# Side-chain choices for a nanobody against an HK97 gp10 family protein

The target is an HK97 gp10 family phage protein from Microbacteriaceae, possibly a single domain of it.

Target sequence: MLNERGLIAEQEALTRVAKELHGLLGPGDERAEYLGTVLAPVTSERVRAANPNGKYKMSDGQFNALPFTETLRDAVRDLRSATYREGAGTWFSAKVSVTAQGAVSAEYNYDDEPEWDAPVDAVAYLTDLEQFPRDEANQPEWLKAKLAEGRAARRS

Starting nanobody sequence: EVQLLESGGGEVQPGGSLRLSCAASGFTLSFHDMSWYRQAPGKQREWVSYITHNGNTLYAESVKGRFTISRDNAKNTLYLQMSSLRAEDTAVYYCAKMEFLYLGSILFLGPDVWGQGTLVTVKP

Predicted complex (target, then binder):
């Protein structure tokens, strides 16, 4: 799908995200994680460190909060743009992880309905698809429903 | 030009100590993760120790408790303090500047720039 130039851009963008995340690690941190749900007009994003002495106990481990810095935000936005696939869109949510040893993983959600901390207007999906278009054949049914809801709301 | 220059190697008796130095030029050492590696004759180069830009340290199991990695940011220099040396520690020791690199589709933090190496010989 990606040509050589697009693959290079994606690799450079993920490298920037990885460097920014790794740079946030403090003493005792084993892994830094970015977790985000992103549409053009609305986002829900957080950064955390896996740490055996972390203050926050979750079902998937113990964590400390890390700052979501401006440079990391810019790197993530570049990553979202670089991972756009013509006619197929870009991801709605992502998890990028970097261990203290430098092992990097990225998980992108292109097709499942993302979970939000607070209600999100369906118009936000319309606005996002204006920037990152998807052919109708590549729109899951939940997304088609959101777009229809958003169009109806925009008429009012 | 990015360069790393190791020094401090030599001959030592079993149980002895040495301190290796790695002088960095062409970049600010404290902005990067740094590592020591070693290569014994006829073997592959193996990882020894790691220091993050934030000062966290990691060690290979074979050297844990005997070796200490550190740095002096004002001198732009990385160190490896070696103690309780054994015959199996005989190797050429290299410092490395670490960088995020691709191997195929896998992104990982690996050695980007190497020094020339400094020989450590522990007498039998």
């Amino acid at each position: 799908m990606l040509n050589e130039r697009g693959l290079i851009a994606e690799q450079e963008a993920l490298t920037r995200v990885a460097k920014e995340l790794h740079g946030l690690l403090g003493p005792g941190d084993e892994r830094a994680e970015y977790l985000g749900t992103v549409l053009a007009p609305v986002t829900s994003e957080r950064v955390r460190a896996a740490n055996p002495n972390g203050k926050y106990k979750m079902s998937d481990g113990q964590f400390n909060a890390l700052p979501f810095t401006e440079t990391l935000r810019d790197a993530v936005r570049d990553l979202r743009s670089a991972t756009y696939r013509e006619g197929a869109g870009t991801w709605f949510s992502a998890k990028v992880s970097v261990t203290a040893q430098g092992a990097v993983s990225a998980e992108y959600n292109y097709d499942d309905e993302p979970e939000w901390d607070a209600p999100v207007d369906a118009v936000a999906y319309l606005t996002d698809l204006e920037q990152f278009p998807r052919d109708e054949a590549n729109q899951p049914e939940w997304l088609k429903a959101k777009l229809a809801e958003g169009r109806a709301a925009r008429r009012s | 030009e990015v360069q790393l220059l190791e020094s401090g190697g030599g001959e030592v008796q079993p149980g002895g100590s040495l301190r290796l130095s790695c002088a960095a030029s062409g970049f600010t050492l404290s902005f990067h993760d740094m590592s020591w590696y070693r290569q014994a004759p006829g073997k592959q180069r193996e990882w020894v120790s790691y220091i993050t830009h934030n000062g966290n340290t990691l060690y290979a199991e074979s050297v844990k408790g005997r070796f200490t990695i550190s740095r002096d940011n004002a001198k732009n220099t990385l160190y490896l303090q070696m103690s309780s040396l054994r015959a199996e520690d005989t190797a050429v020791y290299y410092c490395a500047k670490m960088e995020f690199l691709y191997l195929g589709s896998i992104l990982f933090l690996g050695p980007d720039v190497w020094g020339q190496g400094t020989l450590v010989t522990v007498k039998p």

The site on the target combines a helical stretch from Gln11 to Leu24, the loop just after it, and strand and loop residues from Val98 to Val104. Numbering is sequential along each chain and follows no antibody scheme. Nothing here is measured: structures and outcomes alike are computed predictions. Each candidate mutates the baseline, meaning the best binder so far.

1. How do p.His32Asp in CDR1 and p.Asn54Leu in CDR2 affect the starting binder? Prediction: the candidate probably outperforms it. His32 has no stable partner, whereas Asp32 forms a salt bridge with target Lys19. Leu54 trades the asparagine's hydrogen bond to the backbone of target Gly23 for packing against Gly23 and Leu24. Binder Phe31, Thr52 and His53 also gain contacts along this helix. Charge pairing and nonpolar packing may both contribute, and the two mutations enter the baseline together.

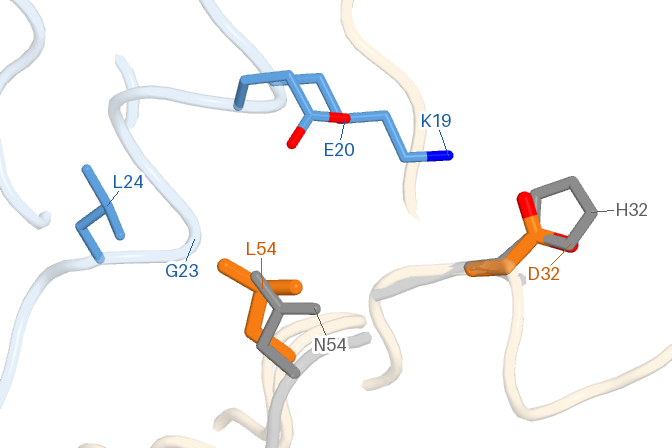
Mutations p.His32Asp and p.Asn54Leu (old side chains gray, new orange) by target Lys19, Glu20, Gly23 and Leu24 (blue), with the old binder laid onto the new pose. Throughout, dashed lines are the polar contacts of just the one model drawn; some don't hold up in repeat predictions, and the text doesn't count them.

2. Can you order p.Phe31Leu with p.Tyr102Thr without worrying about losing binding? Prediction: no, binding likely drops sharply. In the baseline, Phe31 in CDR1 makes a backbone hydrogen bond to target Lys19, and Tyr102 in CDR3 rests against target Gln11. The candidate cannot be placed reliably on the target. A backbone bond needs no particular side chain, so losing the tyrosine ring is the likelier cause, though neither mutation is tested alone. The baseline stays.

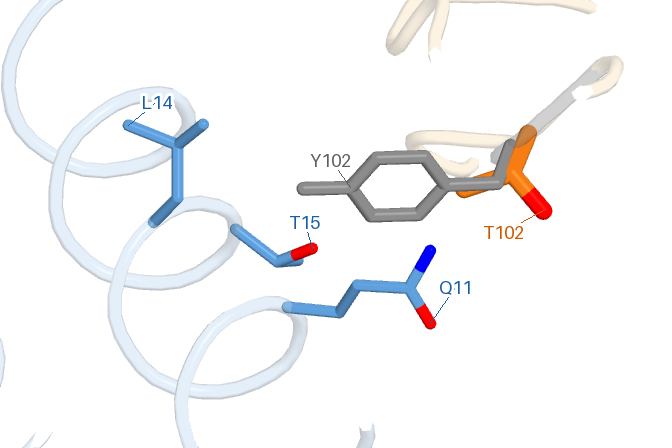
Mutation p.Tyr102Thr beside target Gln11, Leu14 and Thr15.

3. Does p.Phe100Gln in CDR3 hurt binding? Prediction: yes, it is expected to hurt badly. Phe100 sits between the target's helix and strands, touching Ala18, Lys19, His22, Val98, Gly102 and Val104. With glutamine, no convincing complex emerges. A flexible polar amide is presumably a poor substitute for a flat ring in this largely nonpolar pocket, and Phe100 is retained.

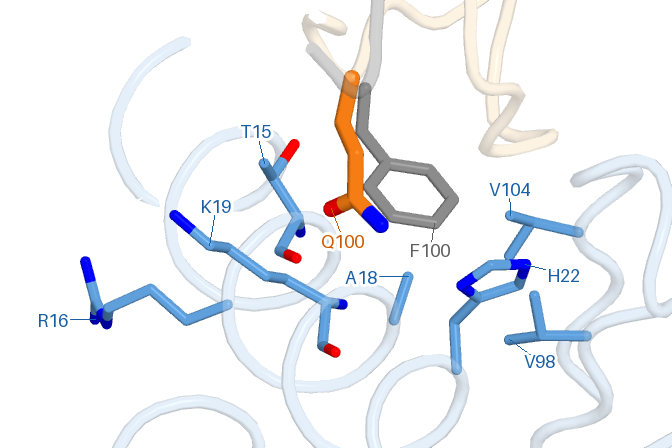
Mutation p.Phe100Gln laid onto the earlier pose, among target Ala18, Lys19, His22, Val98 and Val104.

4. True or false: p.Tyr50Ala in CDR2 changes binding very little? Prediction: true, modelled binding is about the same. Alanine gives up the tyrosine's packing against target His22, and binder His53 loses contact with target Glu20. Meanwhile, binder Asp33 gains a hydrogen bond to that His22, and binder Leu58 reaches target Leu25 and Gly26. These gains may offset the losses. The baseline keeps Tyr50.

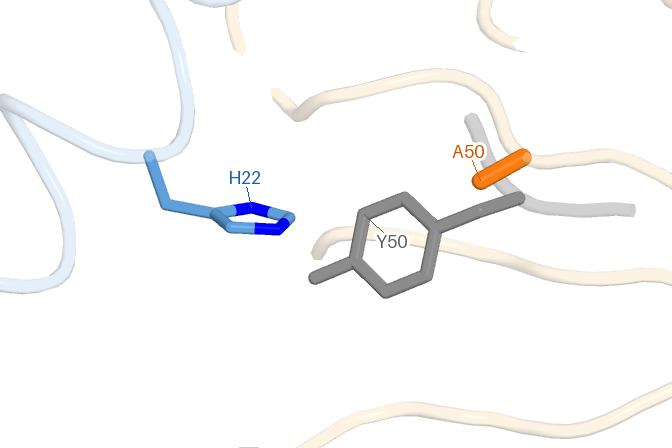
Mutation p.Tyr50Ala next to target His22.

5. Is p.Phe31Asp with p.Phe108Gln something you would regret ordering? Prediction: no, computed binding improves. Phe108 in CDR3 only grazes target Gly102 and Val104, while Gln108 hydrogen-bonds to the backbone of target Gln101 and Gly102 and lies against Ala103. An amide plausibly suits these available backbone groups better than a ring does. Asp31 preserves the backbone bond to target Lys19, and binder Tyr50 gains hydrogen bonds to target His22 and the Ala100 backbone. The credit cannot be divided, and both mutations are carried forward.

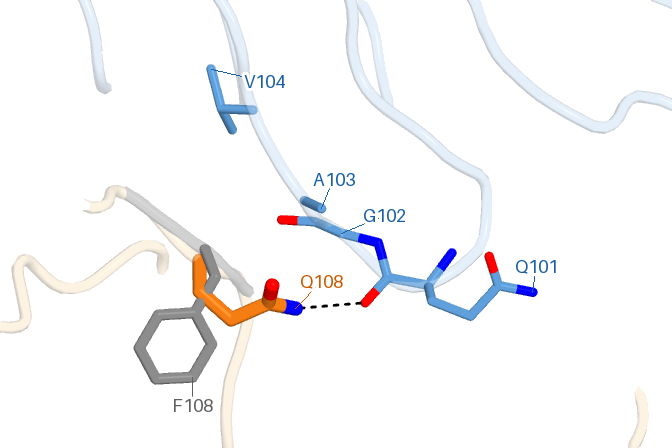
Mutation p.Phe108Gln along target Gln101, Gly102, Ala103 and Val104.

6. How does a candidate with p.Gly104Asp and p.Leu109Asn, both in CDR3, compare with the baseline? Prediction: it probably underperforms. Gly104 brushes target Gln11, and Asp104 finds no lasting partner. Asn109 keeps the backbone pairing with target Gly102 but loses the leucine's contact with target His22. Binder Tyr50 loses both hydrogen bonds, and binder Asn56 leaves target Leu25. Reduced nonpolar cover over the target histidine may be part of the cost. Neither mutation is kept.

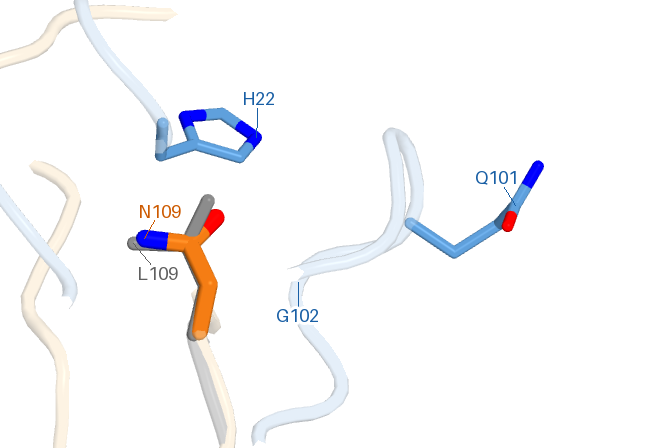
Mutation p.Leu109Asn near target His22, Gln101 and Gly102.

7. Can you order p.Phe100Met without risking binding? Prediction: no, binding likely drops. Methionine still touches target Ala18, Lys19, His22 and Val104, but misses Val98 and Gly102, and binder Tyr50 loses its hydrogen bonds. Nonpolar character alone seems insufficient, as the slender chain fills less of the pocket than the ring. Phe100 stays.

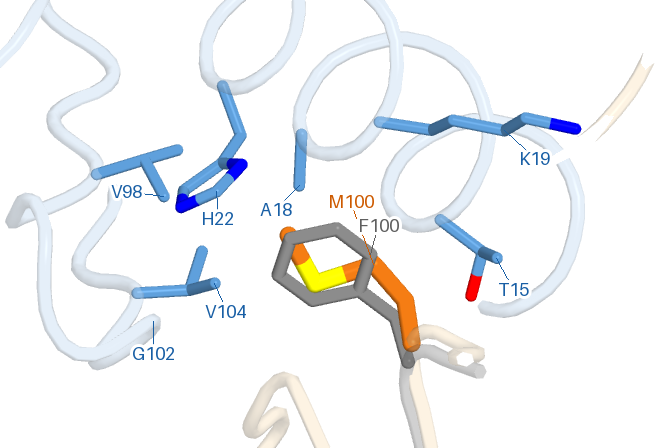
Mutation p.Phe100Met among target Ala18, Lys19, His22, Val98, Gly102 and Val104.

8. Does p.Asp33Thr in CDR1 hurt binding? Prediction: no, it is expected to help. Both aspartate and threonine make only glancing contact with target His22, so the contacts do not explain the gain. Thr33 joins the baseline.

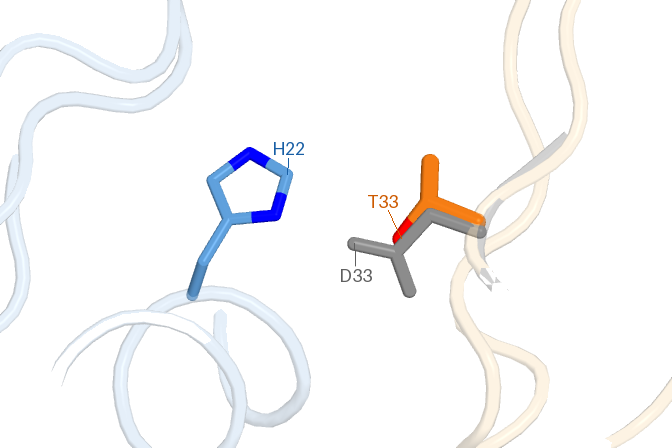
Mutation p.Asp33Thr beside target His22.

9. True or false: p.Leu58Asn in CDR2 makes little difference to binding? Prediction: true, the candidate probably matches the baseline. Either side chain merely skims target Ala100, which suggests a peripheral position that accepts polar and nonpolar residues. Leu58 remains.

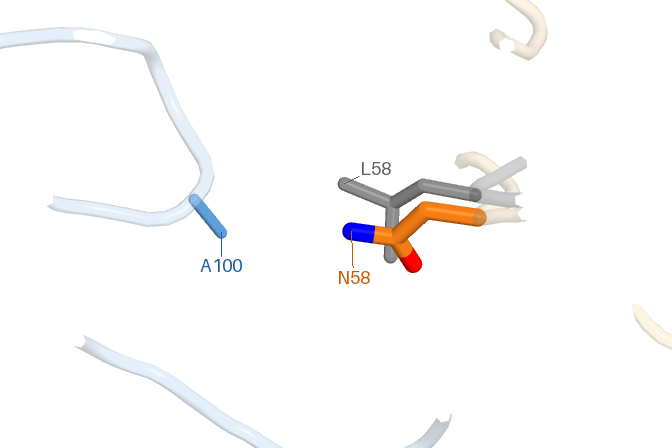
Mutation p.Leu58Asn near target Ala100.

10. Would you regret ordering p.Leu54His with p.Leu109Ser? Prediction: probably, as modelled binding gets far worse. Leu54 covers target Gly23 and Leu24, while Leu109 lies against target His22 and Gly102. With both made polar, the binder has no dependable placement. Removing two nonpolar contact patches at once is a plausible cause, although their shares are unknown. Both leucines stay.

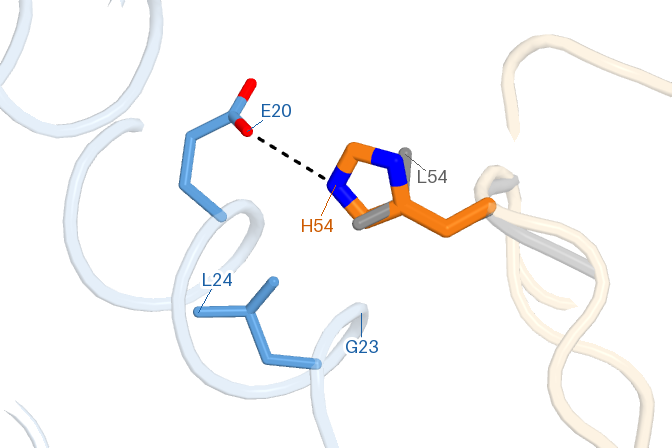
Mutation p.Leu54His by target Glu20, Gly23 and Leu24.

11. What do p.His53Tyr and p.Tyr102Pro do relative to the baseline? Prediction: the candidate probably underperforms by a wide margin. Like the histidine, Tyr53 touches target Lys19 and hydrogen-bonds to Glu20, and it also reaches Gly23. Pro102 still meets target Gln11, and binder Leu107 adds contacts with target Gln11 and Thr15. These contacts do not account for the drop. Proline might distort CDR3 by restricting its backbone, but the pair cannot establish that. Neither mutation is adopted.

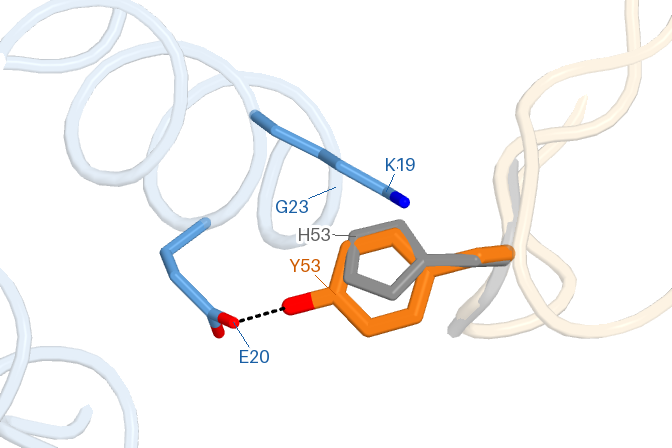
Mutation p.His53Tyr alongside target Lys19, Glu20 and Gly23.

12. Can you order p.Phe100Gln with p.Gln108Thr and count on keeping binding? Prediction: no, binding likely falls steeply. The pair removes the pocket-filling ring and the amide that bonds to the backbone of target Gln101 and Gly102, and no trustworthy pose results. Since p.Phe100Gln alone does similar harm in candidate 3, this says little about threonine at 108. The baseline is unchanged.

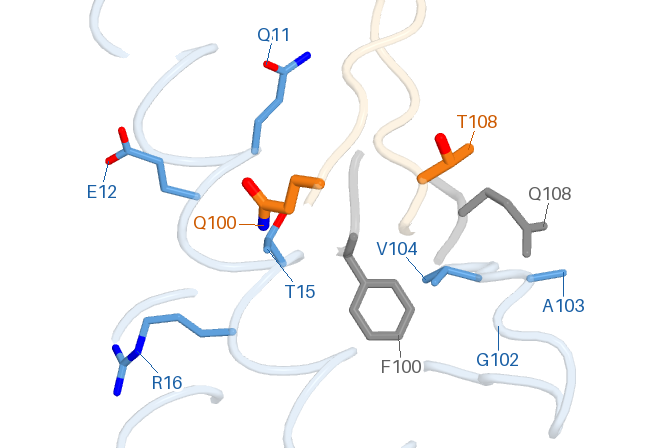
Mutations p.Phe100Gln and p.Gln108Thr laid onto the earlier pose, with target Gln11, Thr15, Gly102, Ala103 and Val104.

13. Does p.Thr52Leu in CDR2 hurt binding? Prediction: yes, computed binding weakens. Thr52 hydrogen-bonds to the backbone of target Gly23. Leucine touches target His22 and Gly23 but has no hydroxyl to make that bond. Binder Tyr50 and His53 lose their hydrogen bonds too, suggesting that the bulkier residue unsettles its neighbours. Thr52 is kept.

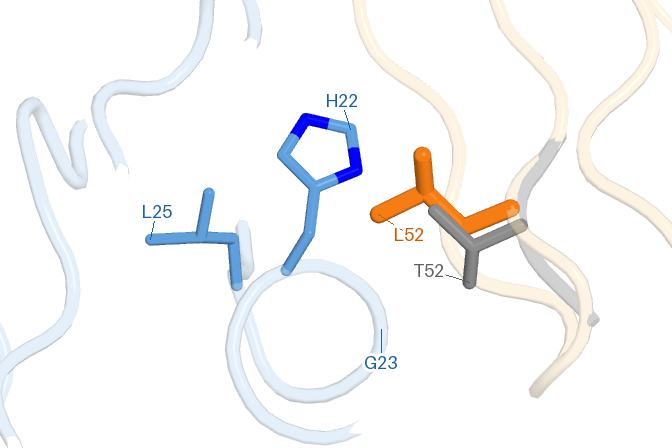
Mutation p.Thr52Leu near target His22, Gly23 and Leu25.

14. True or false: p.Leu107Trp in CDR3 leaves binding much as it is? Prediction: false, modelled binding deteriorates greatly. Leu107 fits against target Leu14 and Val104. Tryptophan keeps the packing and backbone pairing with that valine but meets target Gln11 in place of Leu14, and binder Gln108 loses its bond to target Gly102. The indole seems too large for the space between helix and strand. Leu107 stays.

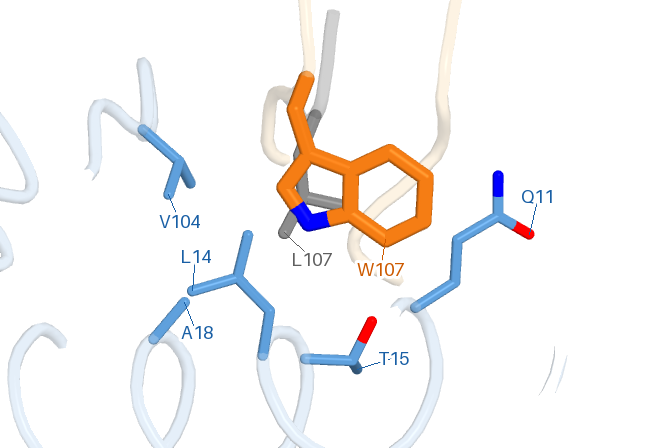
Mutation p.Leu107Trp among target Gln11, Leu14, Thr15, Ala18 and Val104.

15. Is p.His53Gln with p.Leu54Glu an order you would regret? Prediction: probably, since binding is expected to worsen. Gln53 bonds to the backbone of target Lys19 but gives up the histidine's packing and its bond to target Glu20. Glu54 keeps target Gly23 and loses Leu24, perhaps because a carboxylate suits that nonpolar surface poorly. Binder Thr52 also loses its hydrogen bond, and new contacts from binder Asn56 and Leu58 apparently fail to compensate. The pair is set aside.

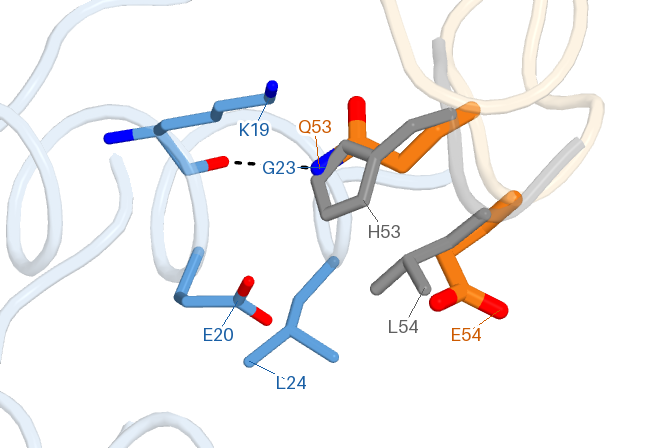
Mutations p.His53Gln and p.Leu54Glu by target Lys19, Glu20, Gly23 and Leu24.

16. How does p.Leu109Thr fare against the baseline? Prediction: it probably performs far worse. Thr109 retains the backbone pairing with target Gly102 and adds a bond to the Gln101 backbone, but no longer reaches target His22. Next door, binder Gln108 loses both hydrogen bonds and its contact with target Ala103. A short, beta-branched side chain may shift this segment, costing more than one new bond repays. Leu109 remains.

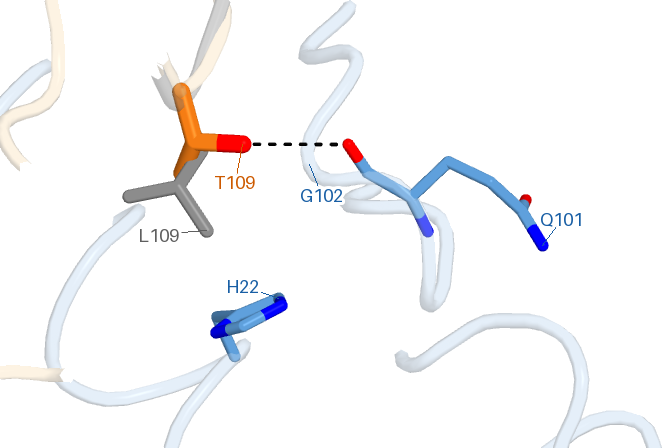
Mutation p.Leu109Thr beside target His22, Gln101 and Gly102.

17. Do p.His53Met and p.Phe100Leu hurt binding? Prediction: yes, the expected loss is large. Met53 touches only target Gly23, leaving Lys19 and Glu20. Leu100 keeps target Ala18 and Lys19 but misses His22 and the strands. Binder Asp31 loses its bond to target Lys19, and binder Tyr50 moves from target His22 to Gln101. An underfilled pocket would fit the other results at position 100, though both mutations may contribute. Neither is kept.

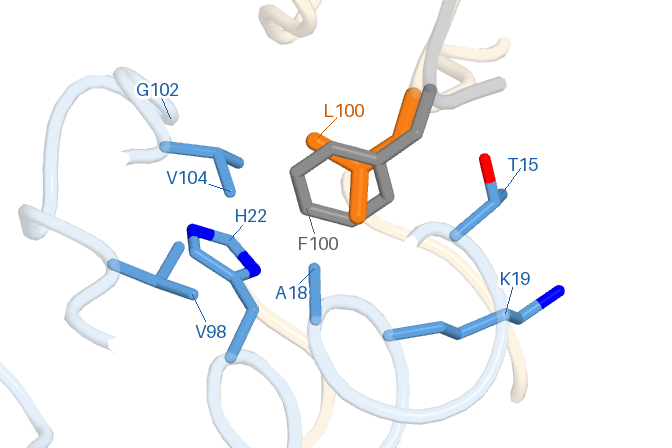
Mutation p.Phe100Leu among target Ala18, Lys19, His22, Val98, Gly102 and Val104.

The best design overall is candidate 8, which carries p.Phe31Asp, p.His32Asp, p.Asp33Thr, p.Asn54Leu and p.Phe108Gln. It is predicted to bind far better than the starting nanobody, and its interface is modelled with confidence.

Final sequence: EVQLLESGGGEVQPGGSLRLSCAASGFTLSDDTMSWYRQAPGKQREWVSYITHLGNTLYAESVKGRFTISRDNAKNTLYLQMSSLRAEDTAVYYCAKMEFLYLGSILQLGPDVWGQGTLVTVKP

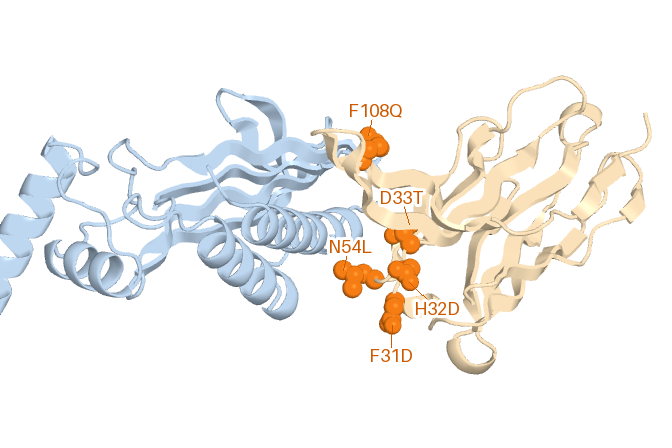
The whole final complex, with the target pale blue, the binder pale orange and side chains that differ from the start as orange spheres.

Against this target, the predictions favor a CDR3 that bridges helix and strands with closely fitting nonpolar side chains: an aromatic ring at binder position 100, leucine at 107 against target Leu14 and Val104, and leucine at 109 against target His22. Backbone pairing from 107 and 109 holds the strand, with an amide at 108 bonding to the target backbone. Binder Tyr102 appears worth keeping, although it is only ever changed alongside another residue.

Along the helix, the predictions favor a small hydroxyl-bearing side chain at binder position 52. Paired mutations also support an acid at 32 facing target Lys19, a hydrogen-bonding ring at 53 for target Glu20, and a nonpolar residue at 54 over target Gly23 and Leu24. Threonine is preferred to aspartate at 33 for no evident reason, and position 31 makes its contact through the backbone. Position 58 tolerates asparagine, and 50 tolerates alanine, at least before Tyr50 acquires its hydrogen bonds.

The changes to avoid, by these predictions, are losing the ring at 100, adding bulk at 52 or 107, and putting short polar side chains at 109. Polar residues at 54 also warrant caution.